The target is an Lrp/AsnC family transcriptional regulator from Burkholderia.

Target sequence: MKRLRDERYIQQDVAVVDPNKVGLPLTMLVLVQVERERVDLLDEFKRFLKSLPEVMQCYVVTGRADFVLMIAMRDIDHYEEFSTRVFRQHHNIRHFETMVVMSRVKVGLSLPIGCD

Starting nanobody, numbered sequentially along the chain: DVQLVESGGGLVQPGGSLRLSCAASGRTLSIASIGWFRQAPGKEREFVVAIFLGGSTYDAVSLEGRFTISRDNAKNTVYLQINSLRPEDTAVYYCASQSLRRGGIAGRPESYNYWGQGTLVTVSS

Predicted complex (target, then binder):
């Protein structure tokens, strides 16, 4: 294990926890479109999103959205506060749309190494 | 699914005050924010102030705090208090709403899903 970390094959070790048992039962996917595509504004927004403990995953994507977020929430009141703080009061957000995860069919970080 | 009706516009003298109302009906539980905009003749629609479901507000910096937004949840009504009125405040005032799961920055008109018809405020000299 030490050799795999030293060669950066393993980036980190994490525990997978039951979101219900830690009071974060609500998982949501958020599609975000920015208003301006200036590099300094995008870098600022990336740093901001990285700082948010509610954001489990954040990807820059192609297509109709610019960012895709996976977020963890206690309840709808938490989501209302989060979306207001992060999206409705952020100067470069053109549009966001949120989808509630109804079921976690497959969740993991496994890579299909050696699957041909 | 949300209907918004503004009221309380009219003719006022400079230095006066006015309170506008925005009454919401329909699917009001889906409302995450109410914002006020204004449009003067020949100008673009301008953001004034917004209030969020949680009670916090978001103000246009250029209006220097003369505009105060408040909410009466029992009546599904949001109020805009305009103080120290100036001739340049003459405009049609609109309220608009964002939903819980869709929106954007509160200052941008395109972030709002539903709009009222507007109420005219005239500040005479």

Every structure and outcome here is computed, with no binding experiment behind it.

Problem 1. What would you expect the binder edit S111Y to do to the strength of binding, if anything?

Solution. It is predicted to weaken binding greatly. Ser111, in CDR3, only grazes the target's Arg94, and with tyrosine there the complex cannot be modelled reliably. The ring may need more room than this spot offers. The starting design remains the reference, the best design so far, on which the next step builds.

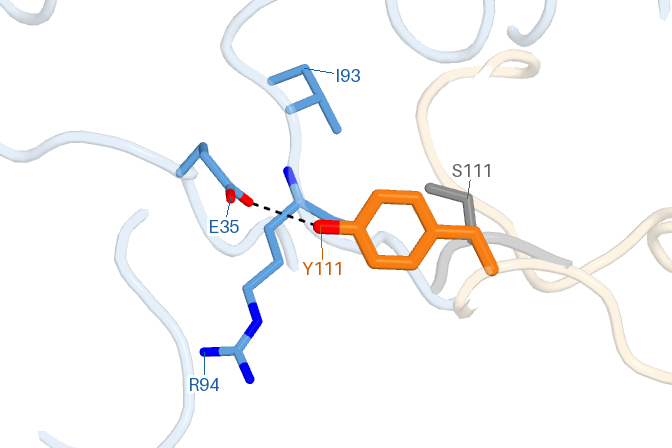
S111Y near target Glu35, Ile93 and Arg94, with the old side chain gray, the new one orange and target residues blue. Each close-up shows one of several predicted models, with close polar atoms joined by dashes; the discussion ignores those that don't recur across predictions.

Problem 2. Does the I105L variant bind the target more tightly than the reference?

Solution. Yes, it is predicted to bind more tightly. In CDR3, Ile105 rests against the target's His90 and His91 and shares a backbone hydrogen bond with its Ile93. Leucine keeps all of this and also reaches target Gln89. Moving the branch point farther from the backbone may let an equally hydrophobic side chain fit better. I105L is carried forward.

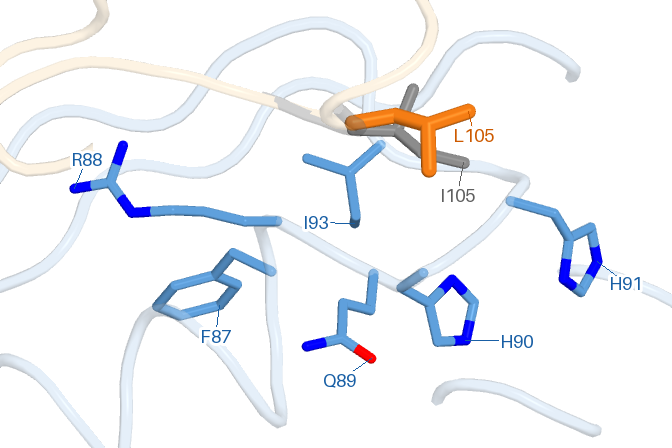
I105L with target Gln89, His90, His91 and Ile93.

Problem 3. Is R101F something I would regret ordering, as far as binding goes?

Solution. No, it improves predicted binding. Arg101 of CDR3 contributes a backbone hydrogen bond with target Thr98. Phenylalanine preserves that bond and lays its ring against the target's Ile76, Tyr79, Thr98 and Val100, while binder Leu100 gains packing against Tyr79. This largely nonpolar patch probably suits an aromatic ring better than a charged group. R101F joins the reference.

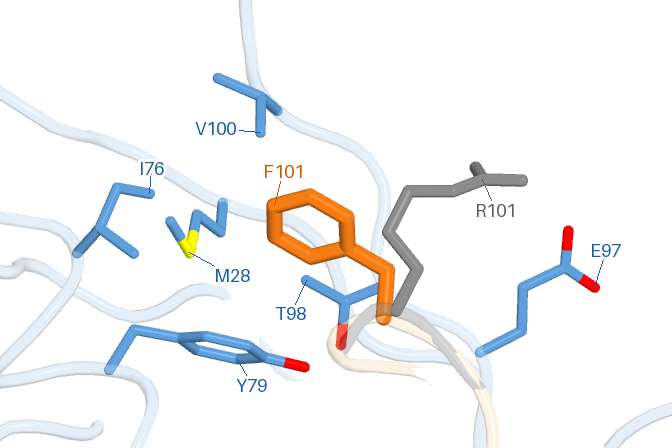
R101F with target Ile76, Tyr79, Thr98 and Val100.

Problem 4. Say whether G104E hurts or helps binding to the target.

Solution. It hurts badly in the prediction. Gly104 of CDR3 lightly brushes the target's Phe87, Arg88 and the stretch from Ile93 to Phe96, and the glutamate variant finds no convincing placement. The loop probably runs too close to the target to accept a long, charged side chain. Glycine stays.

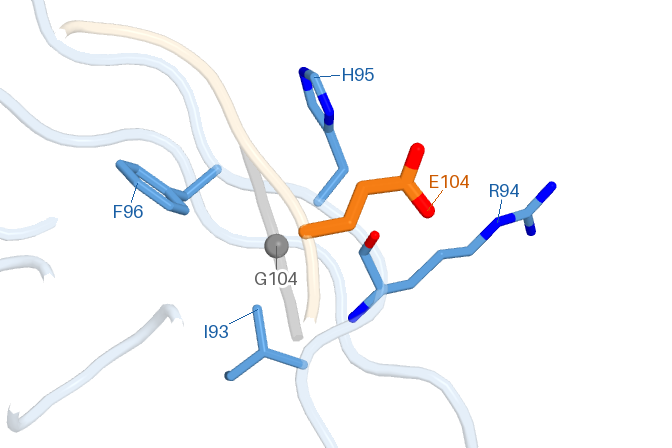
G104E with target Ile93, Arg94, His95 and Phe96.

Problem 5. Can I order F101Y without worrying about losing binding?

Solution. Yes, binding is expected to hold about steady. Tyrosine retains the backbone bond with target Thr98 and the packing against Tyr79, Thr98 and Val100, though it loses Ile76. The aromatic ring seems to be the useful feature, with the hydroxyl adding no net benefit. The reference keeps Phe101.

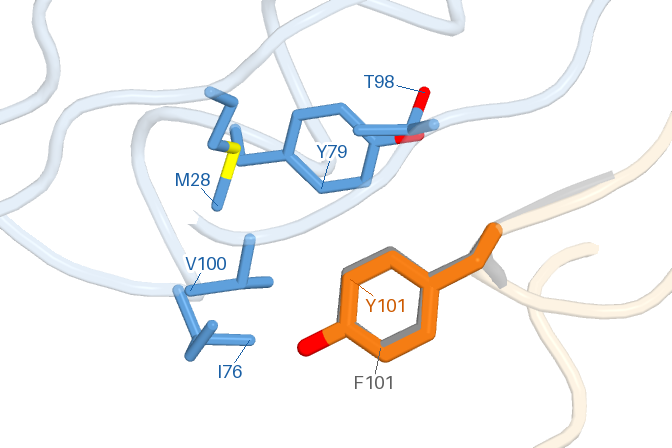
F101Y with target Ile76, Tyr79, Thr98 and Val100.

Problem 6. Can F101P be regarded as beneficial for engaging the target?

Solution. No, it is predicted to be highly detrimental, and no trustworthy bound structure emerges. Proline lacks an amide hydrogen and restricts the backbone, so it may disrupt the pairing with target Thr98, besides removing the aromatic ring from the nonpolar patch. The edit is dropped.

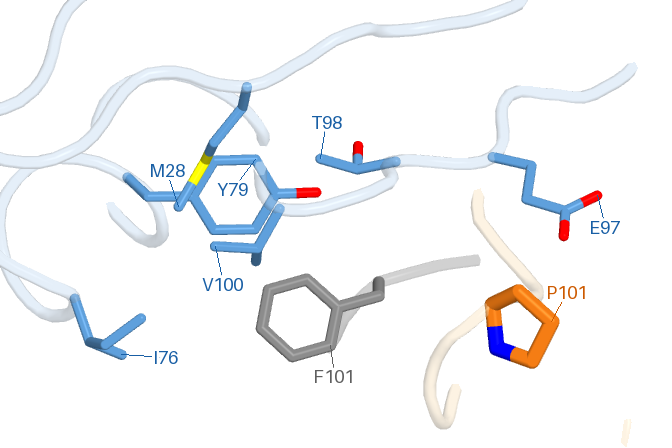
F101P laid onto the earlier design's pose, with target Ile76, Tyr79, Thr98 and Val100.

Problem 7. What effect, if any, would you expect A106Y to have on binding?

Solution. It probably weakens binding, by the computation. Ala106 of CDR3 shares a backbone hydrogen bond with target Arg88. Tyrosine keeps it and adds packing against target Gln89. That glutamine gains a hydrogen bond with binder Tyr58 but loses its packing with binder Phe52, so the new ring may be displacing a more useful contact. Alanine stays.

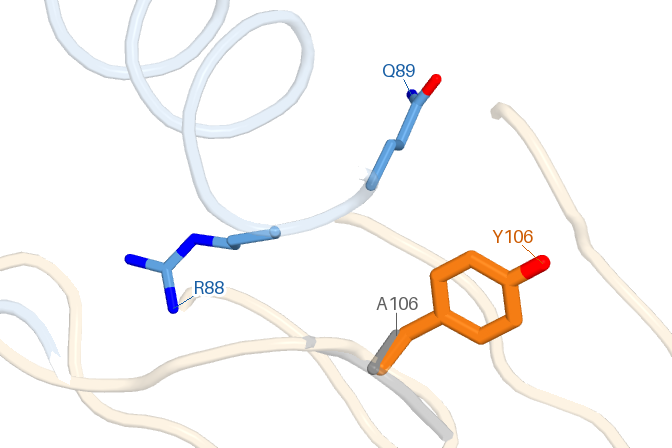
A106Y with target Arg88 and Gln89.

Problem 8. Does the A106W variant hold the target more tightly than the reference?

Solution. No, modelled binding is far weaker. Tryptophan keeps the backbone bond and presses against the target's Thr84, Arg88 and Gln89, the same residues that binder Phe52 covers. Phe52 again loses Gln89, and now meets target Glu80. Both steps at position 106 suggest that a bulky ring competes with Phe52 for space, so added contacts need not help. The reference is unchanged.

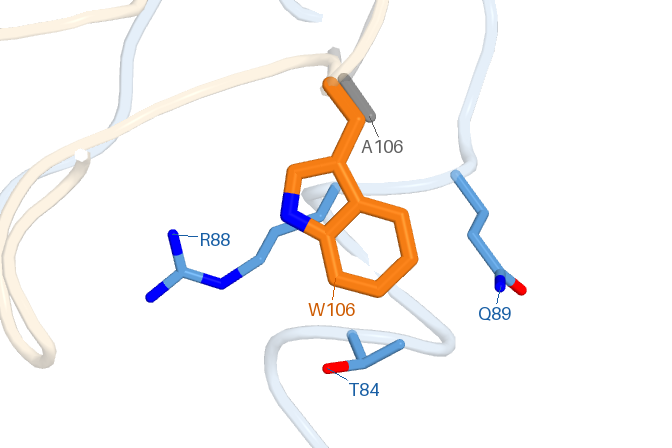
A106W with target Thr84, Arg88 and Gln89.

Problem 9. Would I regret ordering R102V together with S111N?

Solution. Probably, since predicted binding gets worse. Arg102 of CDR3 lies against target Glu97, whereas the shorter valine only skims that area. Binder Asn111 gains a hydrogen bond to the backbone of target Arg94, and the backbone of binder Leu53 bonds to target Glu80. Losing a long, positive side chain beside an acidic one may outweigh these gains, but this step cannot separate the edits. Neither is kept.

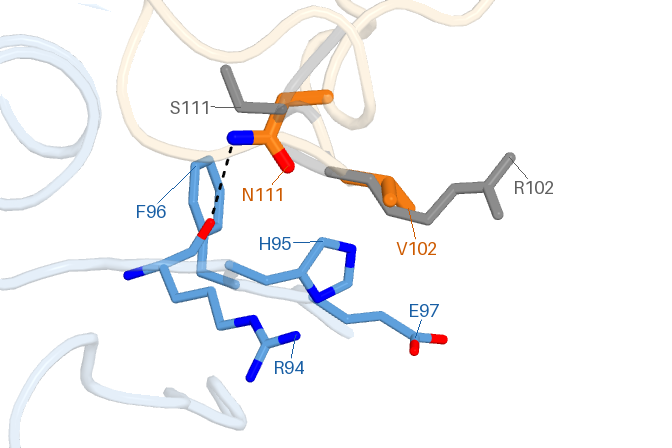
R102V and S111N with target Arg94, His95, Phe96 and Glu97.

Problem 10. Say whether L100H combined with F101L hurts or helps binding.

Solution. The pair is predicted to hurt severely. In the reference, Leu100 of CDR3 sits against the target's Tyr79 and Glu80, while binder Phe101 covers the adjoining nonpolar patch. The variant has no dependable bound arrangement. A more polar residue at 100, the loss of the ring at 101, or both could be responsible. Both edits are discarded.

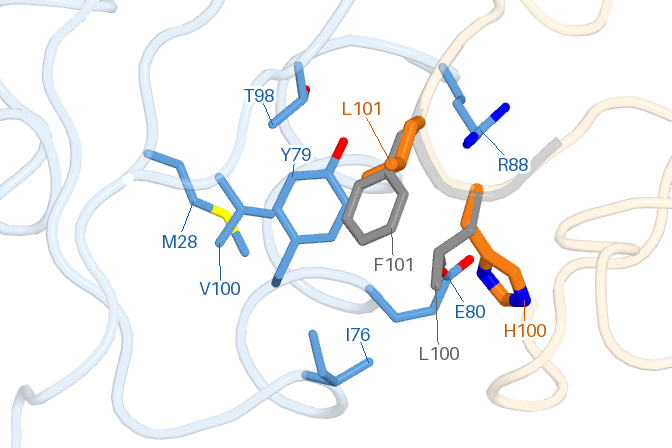
L100H and F101L with target Ile76, Tyr79, Glu80, Arg88, Thr98 and Val100.

Problem 11. Can I order L100N without fear of losing binding?

Solution. No, binding is expected to drop sharply. Asparagine keeps the backbone hydrogen bond to target Arg88, but loses the one to Tyr79 along with the packing against Tyr79 and Glu80. A salt bridge gained between binder Arg102 and target Glu97 does not make up the difference. Since asparagine is not much smaller than leucine, hydrophobic character is probably what matters here. Leu100 stays.

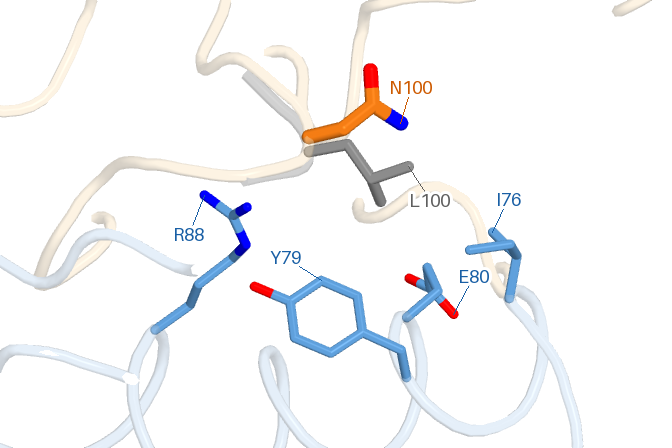
L100N with target Ile76, Tyr79, Glu80 and Arg88.

Problem 12. Can L53K together with L105N be regarded as beneficial for engaging the target?

Solution. Yes, the predicted benefit is large. In CDR2, Lys53 lies against target Glu80 as leucine does, and recovers a backbone hydrogen bond to it seen in the starting design. Its positive charge may suit that acidic neighbor, although no salt bridge is modelled.

In CDR3, Asn105 gives up leucine's packing against target Gln89 and His91 but stays against His90 and hydrogen bonds to that residue's backbone. It also restores the backbone pairing with target Ile93, which has lapsed in the reference. A small amide may suit this loop because it can bond to exposed backbone. Neither edit is tested alone, so the credit belongs to the pair, and both enter the reference.

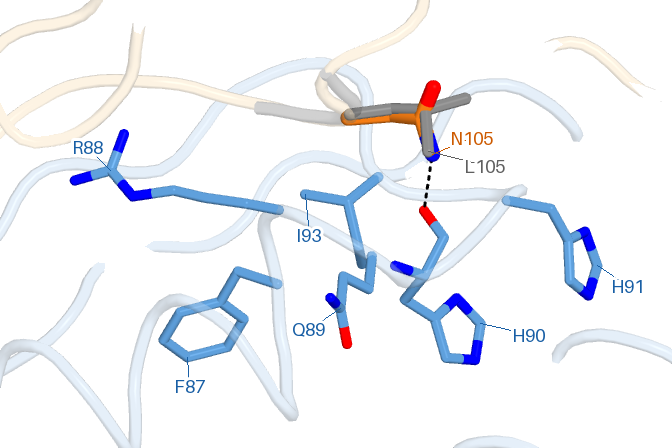
L105N with target Gln89, His90, His91 and Ile93.

Problem 13. What would you expect K53I plus F101S to do to binding, if anything?

Solution. They are predicted to weaken it. Ile53 still touches target Glu80 but lacks the backbone bond to it. Ser101 keeps its backbone bond with target Thr98 yet leaves the nonpolar patch uncovered, and binder Leu100 loses its packing against target Tyr79. This agrees with the earlier value of a ring at 101, though either edit could contribute. Neither is adopted.

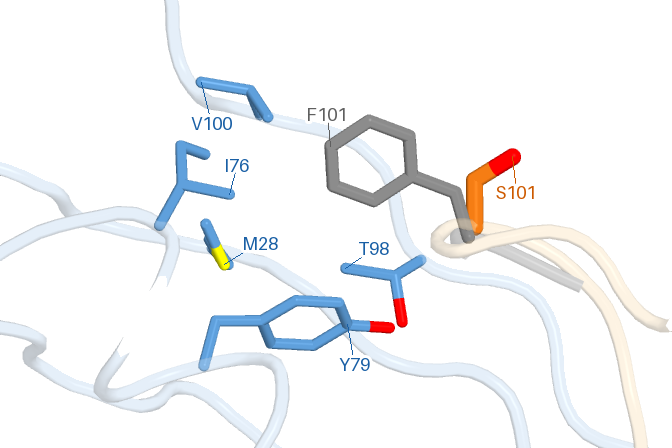
F101S with target Ile76, Tyr79, Thr98 and Val100.

Problem 14. Does the F52I variant bind more tightly than the reference?

Solution. No, computed binding is much weaker. Phe52 of CDR2 spans the target's helical residues Thr84, Arg88 and Gln89. Isoleucine no longer reaches Gln89, and binder Asn105 loses its packing against target His90. Hydrophobicity alone seems insufficient here, and the broad ring may also help position CDR3. Phe52 stays.

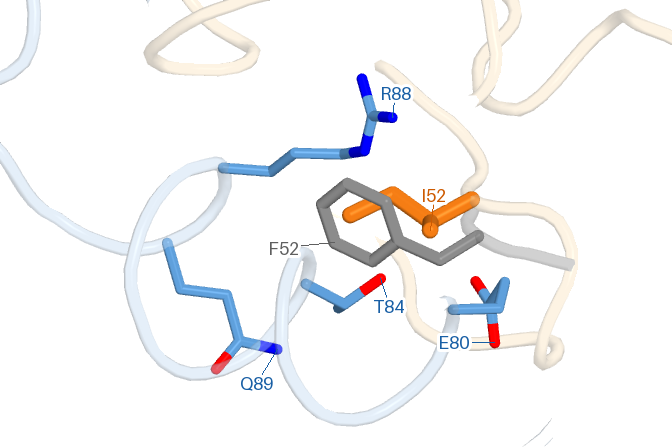
F52I with target Glu80, Thr84, Arg88 and Gln89.

Problem 15. Is Y58L an edit I would regret ordering?

Solution. Not really, as predicted binding is essentially unchanged. Tyr58 of CDR2 leans on target Gln89, while leucine makes only glancing contact with target Arg88. The tyrosine's packing therefore appears dispensable. With nothing gained, the reference keeps Tyr58.

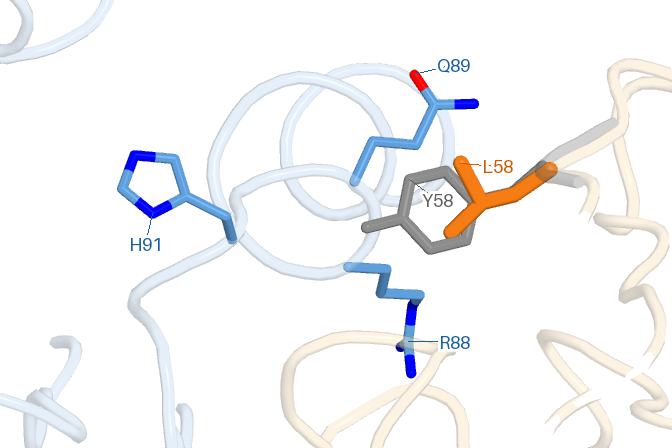
Y58L with target Arg88, Gln89 and His91.

The best design overall comes from step 12. It differs from the start by L53K, R101F and I105N, the last reached by way of leucine. Its interface is modelled with confidence, and it is predicted to bind far better than the starting nanobody.

Final sequence: DVQLVESGGGLVQPGGSLRLSCAASGRTLSIASIGWFRQAPGKEREFVVAIFKGGSTYDAVSLEGRFTISRDNAKNTVYLQINSLRPEDTAVYYCASQSLFRGGNAGRPESYNYWGQGTLVTVSS

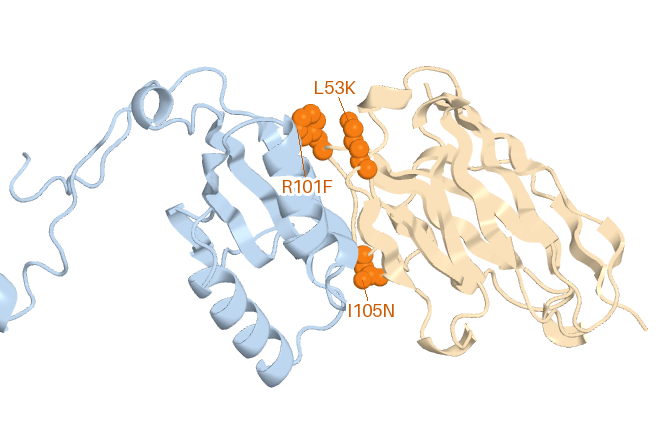
The whole final complex, with the target pale blue, the binder pale orange and the side chains that differ from the start as orange spheres.

The predictions favor a binder whose CDR3 backbone hydrogen bonds to the target's backbone at Arg88, Ile93, Phe96 and Thr98. Along that loop they favor hydrophobic Leu100 and an aromatic residue at 101, phenylalanine or tyrosine, over the patch around target Tyr79 and Val100. In CDR2 they favor the ring of Phe52 against the target's helical surface, while position 58 accepts tyrosine or leucine. Binder Lys53 and Asn105 are favored as a pair, placing a positive side chain by target Glu80 and an amide by the backbone of target His90. The best design also retains Arg102 against target Glu97 and Arg108 in a salt bridge with target Glu35, though neither arginine is tested alone.

The changes to avoid in the binder, according to the predictions, are proline at 101, a polar replacement for Leu100, isoleucine in place of Phe52, glutamate in place of Gly104, and large rings at Ala106 or Ser111.